Target, the putative mRNA interferase YoeB from Bacteroidota: MTYNIFVSPIAENDIIRHKKDGQVKIVKKIDQLFSDIENNPFKGIGKPEQLNWYKLSRDSLEMWSRRIDKKHRLIYEVNRESGMVKILSAYGHYDDK

Starting binder, a 122-residue nanobody (VHH): QVQLQESGGGLVQAGGSLRLSCAASGSISSNAVMGWYRQAPGKEREFVATIGRIVEPQYADSVKGRFTISRDNAKNTVYLQMNSLKPEDTAVYYCAVTQIVDKATDEEKTYWGQGTQVTVSS

A model of the two together, with the target as the first chain:
């Protein structure tokens, strides 16, 4: 089963920021992550990790992360019921030490 | 293994156009990102353009607006349409494919073609 990806305005701006900064490797990695998420949002490259410290009111909605590089994470939301993935962020790290 | 073959290079007058092609064969991953790089005499290889499956293409500032990258996934072929060519575009153009070869470590490998000469005369 494949998922459909929707890139939020915030994440789209994050990608534009990487392009503007000349980050060719980062932009390539983001595309590779999108392709892998489209195939399986729960397993694959970037060390997928479910973000369990927030539970939404709907059981089918999950938050996940994947590693872009040392500095940046891809944050996305998976709706199992609709088969949709919403890319929420593609810049920065969620303050994890 | 991935093998790459470029074609479409040649000699063209400034202001002219060329279209490069690169056919990829072998084990091409669904996460493969394709691109073009170039190397002029006495200079280091430099980025020209990349195209993935989903994210919009990325271009070097020096070619933006003049070059267009595209891909045909059924043929595993990437193209570079080069318009408004300048003598500064003279270089050997290399096709590249970058893909993840180990999902556990995110290890990637870049495969390179042999290159095709583009010469832009004034």

The site lay mainly on a helical surface of the target, from K19 to E38, and extended to I45 and G46 in a loop. The nanobody's CDR2 ran past target K19, V27, D31 and F34, CDR1 met K28 and Q32, and CDR3 reached across K28, K29, Q32 and D36 to the loop. Residues were numbered sequentially along each chain, not by an antibody scheme.

All structures and binding effects below came from computation, not experiment. Each variant was compared with the baseline, the best design up to that point.

## Variant 1: G52A

The G52A variant was predicted to bind much less strongly. Binder G52, in CDR2, had only grazed target D31, yet alanine left the complex without a reliable model. The added methyl group may have lacked room, or the loop may have needed a backbone shape that favors glycine. The starting design remained the baseline.

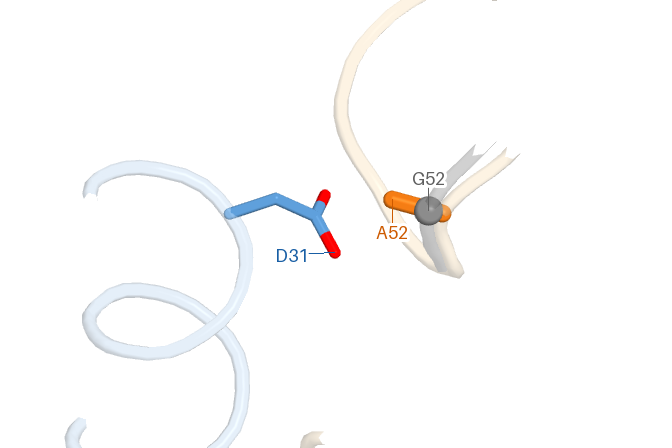
G52A near target D31, with the old side chain in gray, the new one in orange and target residues in blue. In every panel, a dashed line is a polar contact in that particular model; the description keeps to bonds found in a majority of the models.

## Variant 2: T98W

Our model suggested that T98W had little effect on recognition of the target. Binder T98, in CDR3, had hydrogen-bonded to target K28 and, through the backbone, to Q32. Tryptophan gave up those bonds and lay against K28. Meanwhile, binder E108 gained a salt bridge with K28 and a hydrogen bond to Q32, which may have compensated. The swap was not kept.

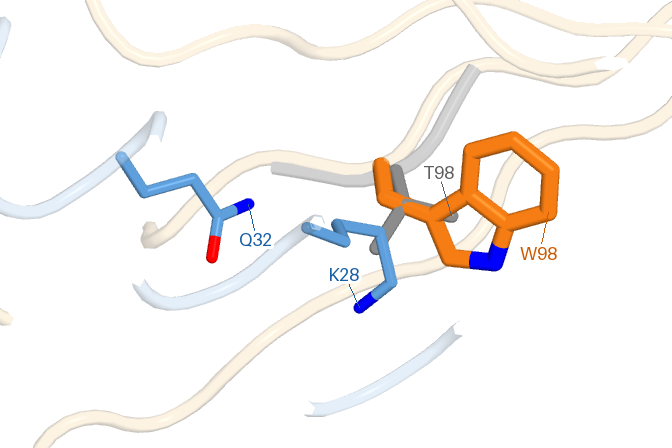
T98W with target K28 and Q32.

## Variant 3: V33P

By our prediction, V33P was a large loss for binding. Binder V33, in CDR1, had rested against target K28 and Q32, whereas the proline variant could not be placed with confidence. Proline removes a backbone NH and restricts the chain, so it may have distorted the base of the loop. The baseline stood.

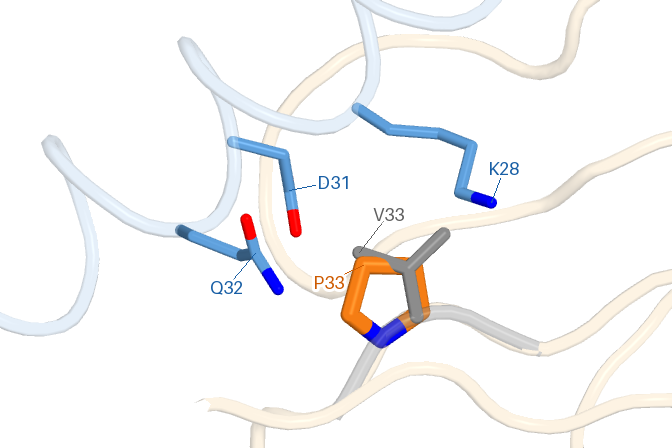
V33P with target K28, D31 and Q32.

## Variant 4: S30V/R53K/I54V

Applied to this binder, S30V/R53K/I54V was predicted to be detrimental to binding. In CDR1, V30 only brushed the target, as serine had. In CDR2, K53 and V54 kept their backbone hydrogen bonds to target D31, but the shorter V54 retained F34 without reaching E38. Binder E56 and Q58 also lost contacts with target K19, and binder T98 its bond to K28. The interface appeared looser, although no single swap could be blamed, and none was kept.

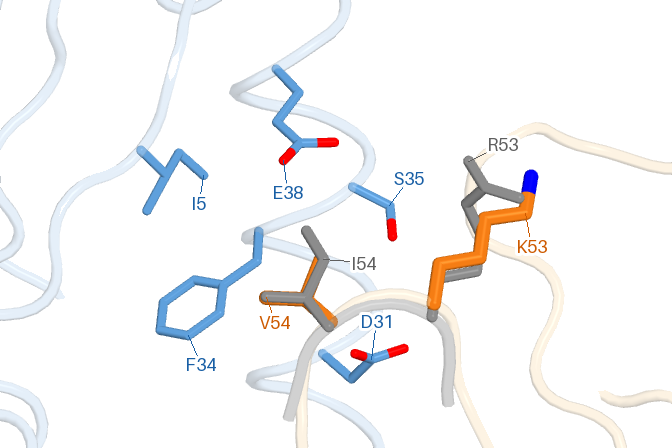
I54V and R53K with target I5, D31, F34, S35 and E38.

## Variant 5: S30L/R53Y

When S30L/R53Y was introduced, the predicted complex was much weaker. Binder S30 had been in marginal contact with target S35, and binder R53 had made a backbone hydrogen bond to D31. No dependable arrangement emerged for the variant. Bulky, less polar side chains may have suited this polar patch poorly, but their effects could not be separated. Both were dropped.

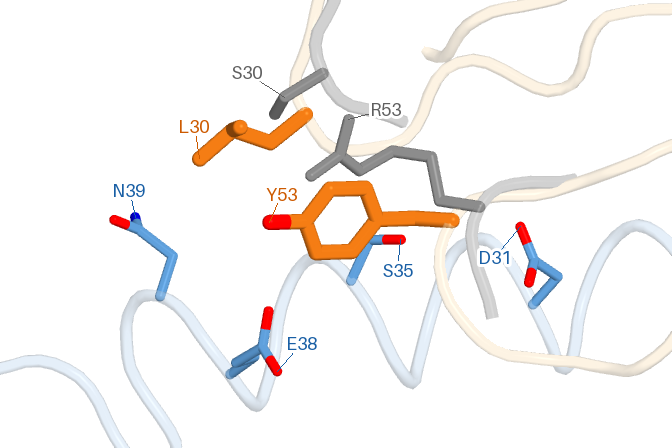
R53Y and S30L with target D31, S35, E38 and N39.

## Variant 6: V33E/D106A

The V33E/D106A variant was expected to bind far less strongly, and its position on the target was uncertain. Binder D106, in CDR3, had formed a salt bridge with target K29, lain against I45 and hydrogen-bonded to the G46 backbone. An alanine side chain could supply neither polar interaction. V33E also put a charge where valine had fitted against target K28 and Q32, so either swap could have contributed. The baseline was unchanged.

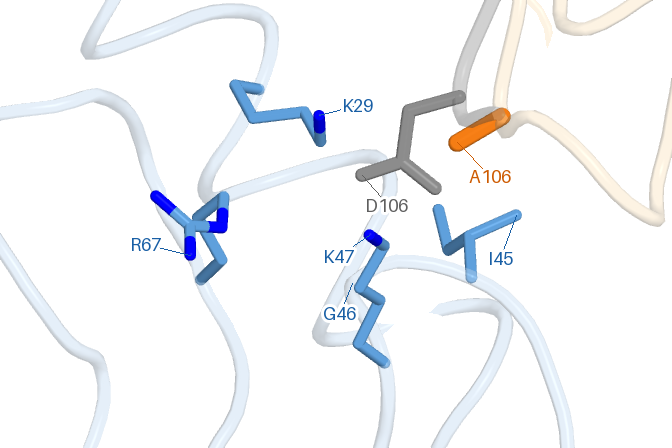
D106A laid onto the baseline pose, with target K29, I45, G46, K47 and R67.

## Variant 7: N31T/I54F/T98N

Our model suggested that N31T/I54F/T98N enhanced recognition of the target. Binder T31 stayed against target Q32 and added a backbone hydrogen bond to it. Binder F54 kept isoleucine's contacts with target D31, F34 and E38 and extended to S35 and to I5 on a strand, consistent with a broad ring covering more of this partly hydrophobic patch. The amide of binder N98 hydrogen-bonded to target K28 and Q32.

Nearby, binder S30 gained a backbone hydrogen bond to target S35 and binder E56 a salt bridge with K19, while binder V55 traded F34 for V27. The credit could not be divided among the swaps, and all three entered the new baseline.

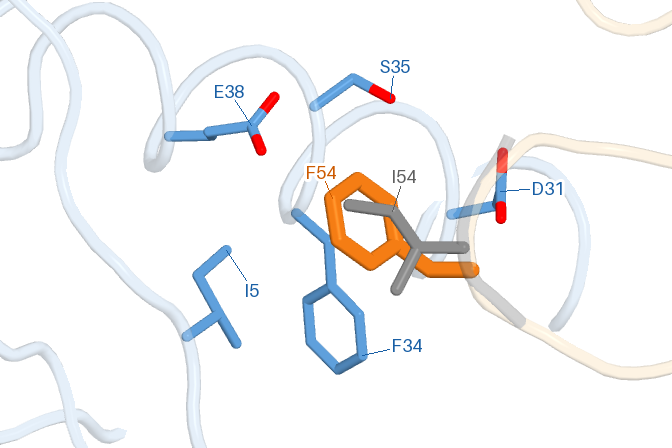
I54F with target I5, D31, F34, S35 and E38.

## Variant 8: D106I

On our reading of the model, D106I was a major loss for binding. No trustworthy complex was obtained. Isoleucine could in principle have lain against target I45, but it could not replace the aspartate's salt bridge with K29 or its hydrogen bond to the G46 backbone. This single swap suggested that the polar interactions mattered, and D106 was retained.

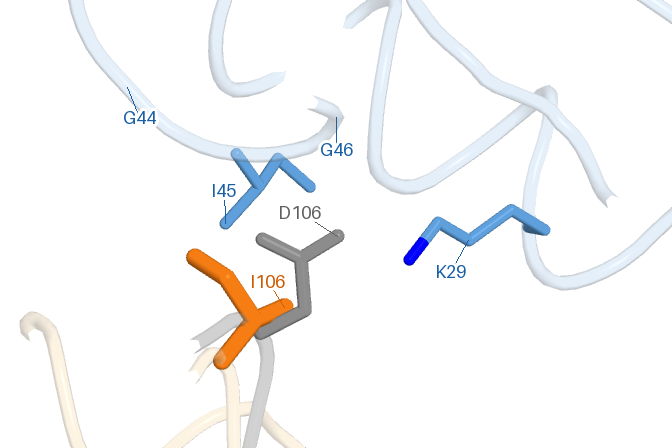
D106I laid onto the baseline pose, with target K29, G44, I45 and G46.

## Variant 9: T31K/V33L/F54T

In this binder, T31K/V33L/F54T was predicted to be highly detrimental, and the new contacts could not be resolved. The swaps lengthened binder residues 31 and 33, both of which had sat against target Q32, and removed the ring that had spanned target I5, F34, S35 and E38. Crowding in CDR1, lost coverage in CDR2 or both could have been responsible. The variant was set aside.

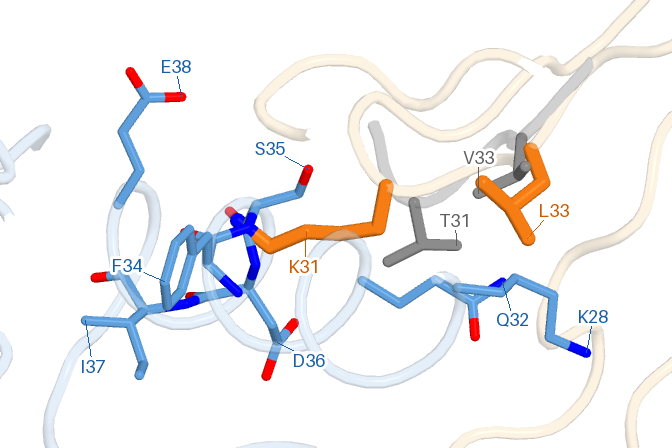
V33L and T31K laid onto the baseline pose, with target K28, Q32, F34, S35, D36, I37 and E38.

## Variant 10: F54H

With F54H introduced, the modelled complex was about as tight as before. Histidine kept the backbone hydrogen bond to target D31 and stayed against F34 and S35. It lost phenylalanine's contacts with I5 and E38 but hydrogen-bonded to S35. A smaller, polar ring thus seemed able to trade surface coverage for a hydrogen bond. F54 stayed in the baseline.

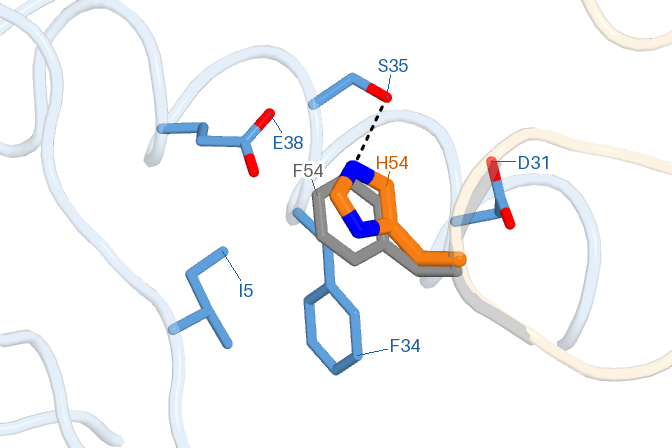
F54H with target I5, D31, F34, S35 and E38.

## Variant 11: D106G

The D106G variant was computed to bind much more weakly. Glycine lost the interactions with target K29 and G46 and only skimmed I45. The binder also shifted, breaking contacts of its T31 and I100 with target Q32 and the hydrogen bond of its N98 to K28. Together with D106I, this suggested that the aspartate helped hold the whole binder in position. It was again retained.

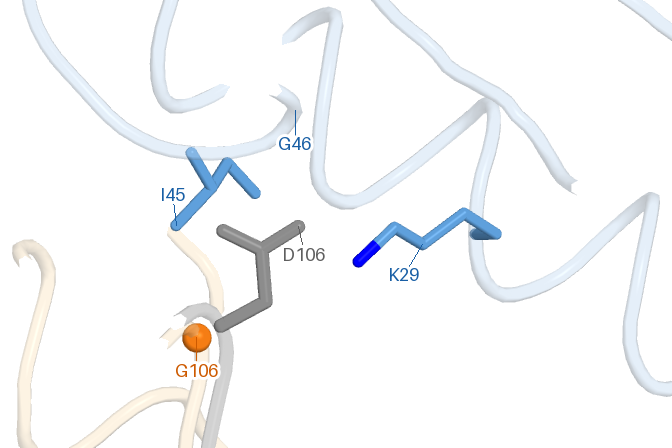
D106G with target K29, I45 and G46.

## Variant 12: Q58K/I100L

Our model suggested that Q58K/I100L severely hindered recognition of the target, leaving no well-defined binding mode. Binder Q58, in CDR2, had contacted target V27, and binder I100, in CDR3, had fitted against Q32 and I45. Lysine may have been repelled by nearby target K19, and leucine's different branching may have spoiled the fit. Neither swap was adopted.

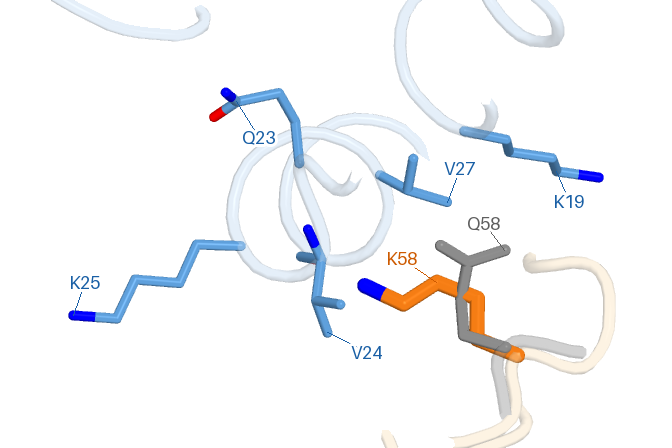
Q58K laid onto the baseline pose, with target K19, Q23, V24, K25 and V27.

## Variant 13: T50S/I100L

As modelled, T50S/I100L was a large loss for binding, and the binder's placement was unreliable. Binder T50, in CDR2, had made only slight contact with target V24, so the contacts gave little reason to blame serine. I100L was shared with the previous variant, which cast suspicion on the altered shape next to target Q32 and I45, although it was never tested alone. The baseline held.

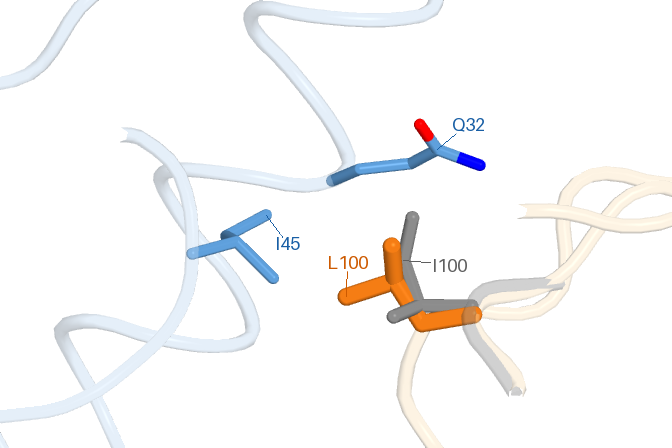
I100L with target Q32 and I45.

## Variant 14: V55I

Applied to the baseline, V55I was predicted to be beneficial for binding. Binder V55, in CDR2, had contacted target I15, V27 and D31, with a backbone hydrogen bond to D31. Isoleucine kept these and also reached target I30 and F34. The extra carbon apparently filled this hydrophobic recess more completely, outweighing the loss of the salt bridge between binder E56 and target K19. This variant became the baseline.

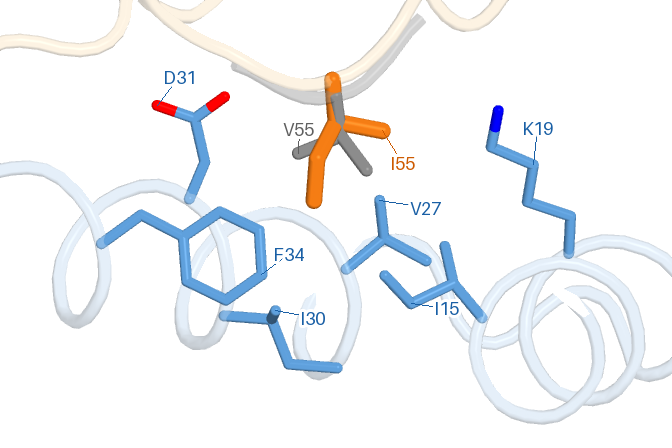
V55I with target I15, K19, V27, I30, D31 and F34.

## Variant 15: F54L/E108D

When F54L/E108D was introduced, the computed complex was weaker. Binder L54 kept the backbone hydrogen bond to target D31 and the contact with F34, but no longer covered I5, S35 or E38. In CDR3, D108 preserved glutamate's salt bridge with target K28. Losing the ring was therefore the likelier cause, though it was not isolated. Both swaps were discarded.

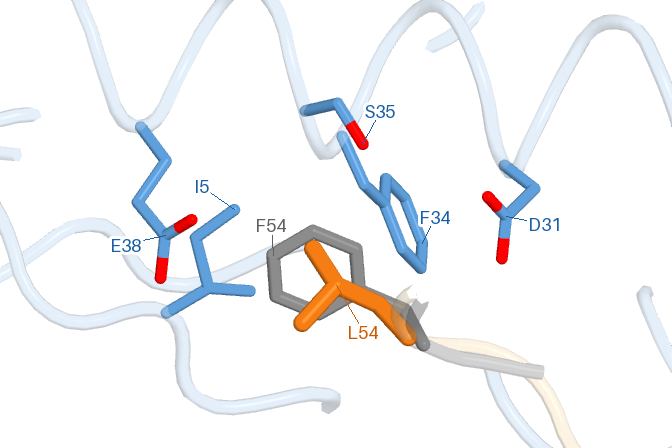
F54L with target I5, D31, F34, S35 and E38.

## Variant 16: E56S/Q58V

The E56S/Q58V variant was predicted to bind more strongly. Binder E56 had by then only grazed target K19, whereas serine hydrogen-bonded to it through both side chain and backbone. Binder V58 kept glutamine's contact with target V27 and added K19, and binder P57 gained a backbone hydrogen bond to that lysine. The shorter side chains may have let CDR2 settle closer around K19. The pair was carried forward as the baseline.

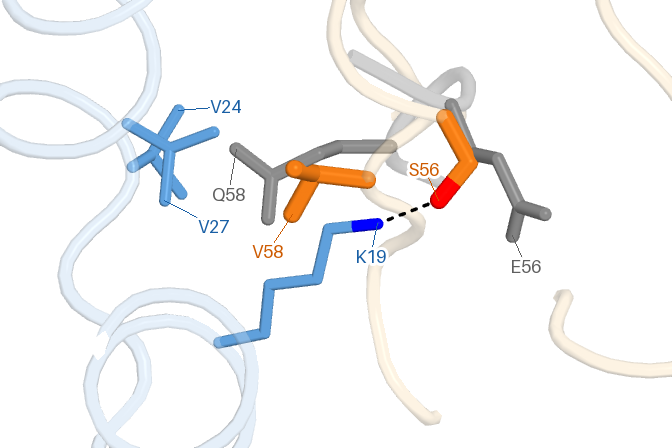
Q58V and E56S with target K19, V24 and V27.

## Variant 17: S30T/R53L/N98D

Our model suggested that S30T/R53L/N98D hindered recognition of the target. Binder T30 kept serine's backbone hydrogen bond to target S35. In this baseline, binder R53 had a hydrogen bond to S35 and a salt bridge with E38, but leucine retained only the backbone bond to D31. Binder D98 formed a salt bridge with target K28 but lost asparagine's bond to Q32. The lost polar contacts plausibly outweighed the new ion pair, and the swaps were not kept.

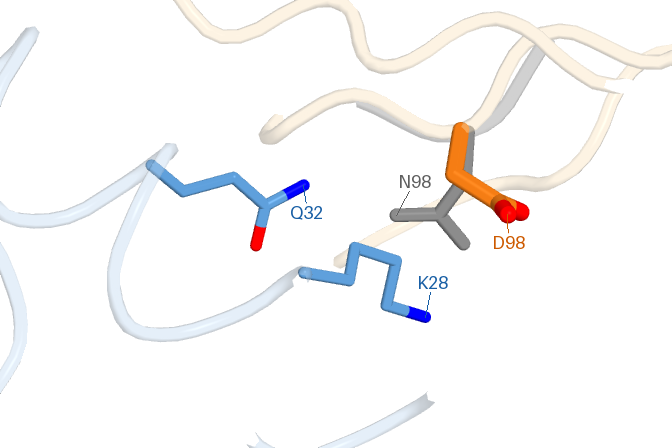
N98D with target K28 and Q32.

## The best design and what the target favored

Variant 16 was the best overall. It carried N31T/I54F/V55I/E56S/Q58V/T98N, had a confidently modelled interface and was predicted to bind far better than the starting design.

Final sequence: QVQLQESGGGLVQAGGSLRLSCAASGSISSTAVMGWYRQAPGKEREFVATIGRFISPVYADSVKGRFTISRDNAKNTVYLQMNSLKPEDTAVYYCAVNQIVDKATDEEKTYWGQGTQVTVSS

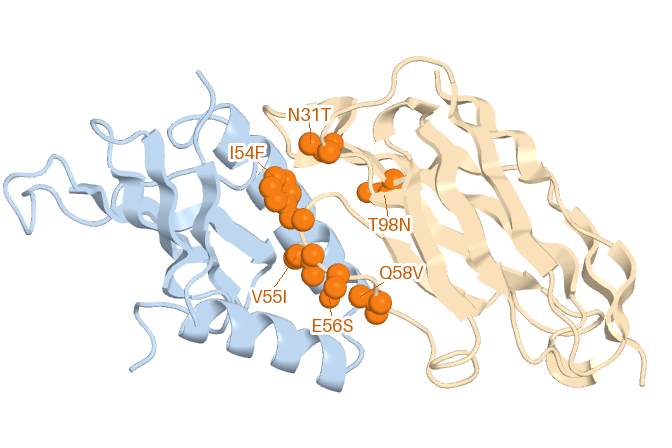
The whole final complex, with the target in pale blue, the binder in pale orange and side chains that differ from the start as orange spheres.

In CDR2, the predictions favored backbone hydrogen bonds from binder positions 53 to 55 to target D31, flanked by well-fitted side chains. Position 55 did better with isoleucine than valine among target I15, V27, I30 and F34. Position 54 suited a ring, phenylalanine or histidine, against F34 and S35, while arginine at 53 complemented E38. Compact S56 and V58 were favored as a pair around target K19.

In CDR3, the predictions favored aspartate at binder position 106, linking target K29 to the G46 backbone. Binder K103 and E108 supplied opposite charges to target D36 and K28. Binder T31, V33, N98 and I100 surrounded target Q32, although position 98 also tolerated tryptophan.

The clearest swaps to avoid were those predicted to be damaging on their own: G52A, V33P, D106I and D106G. I100L, other replacements of V33 or R53, and valine, leucine or threonine at 54 also appeared in variants predicted to bind less well, but only alongside other swaps.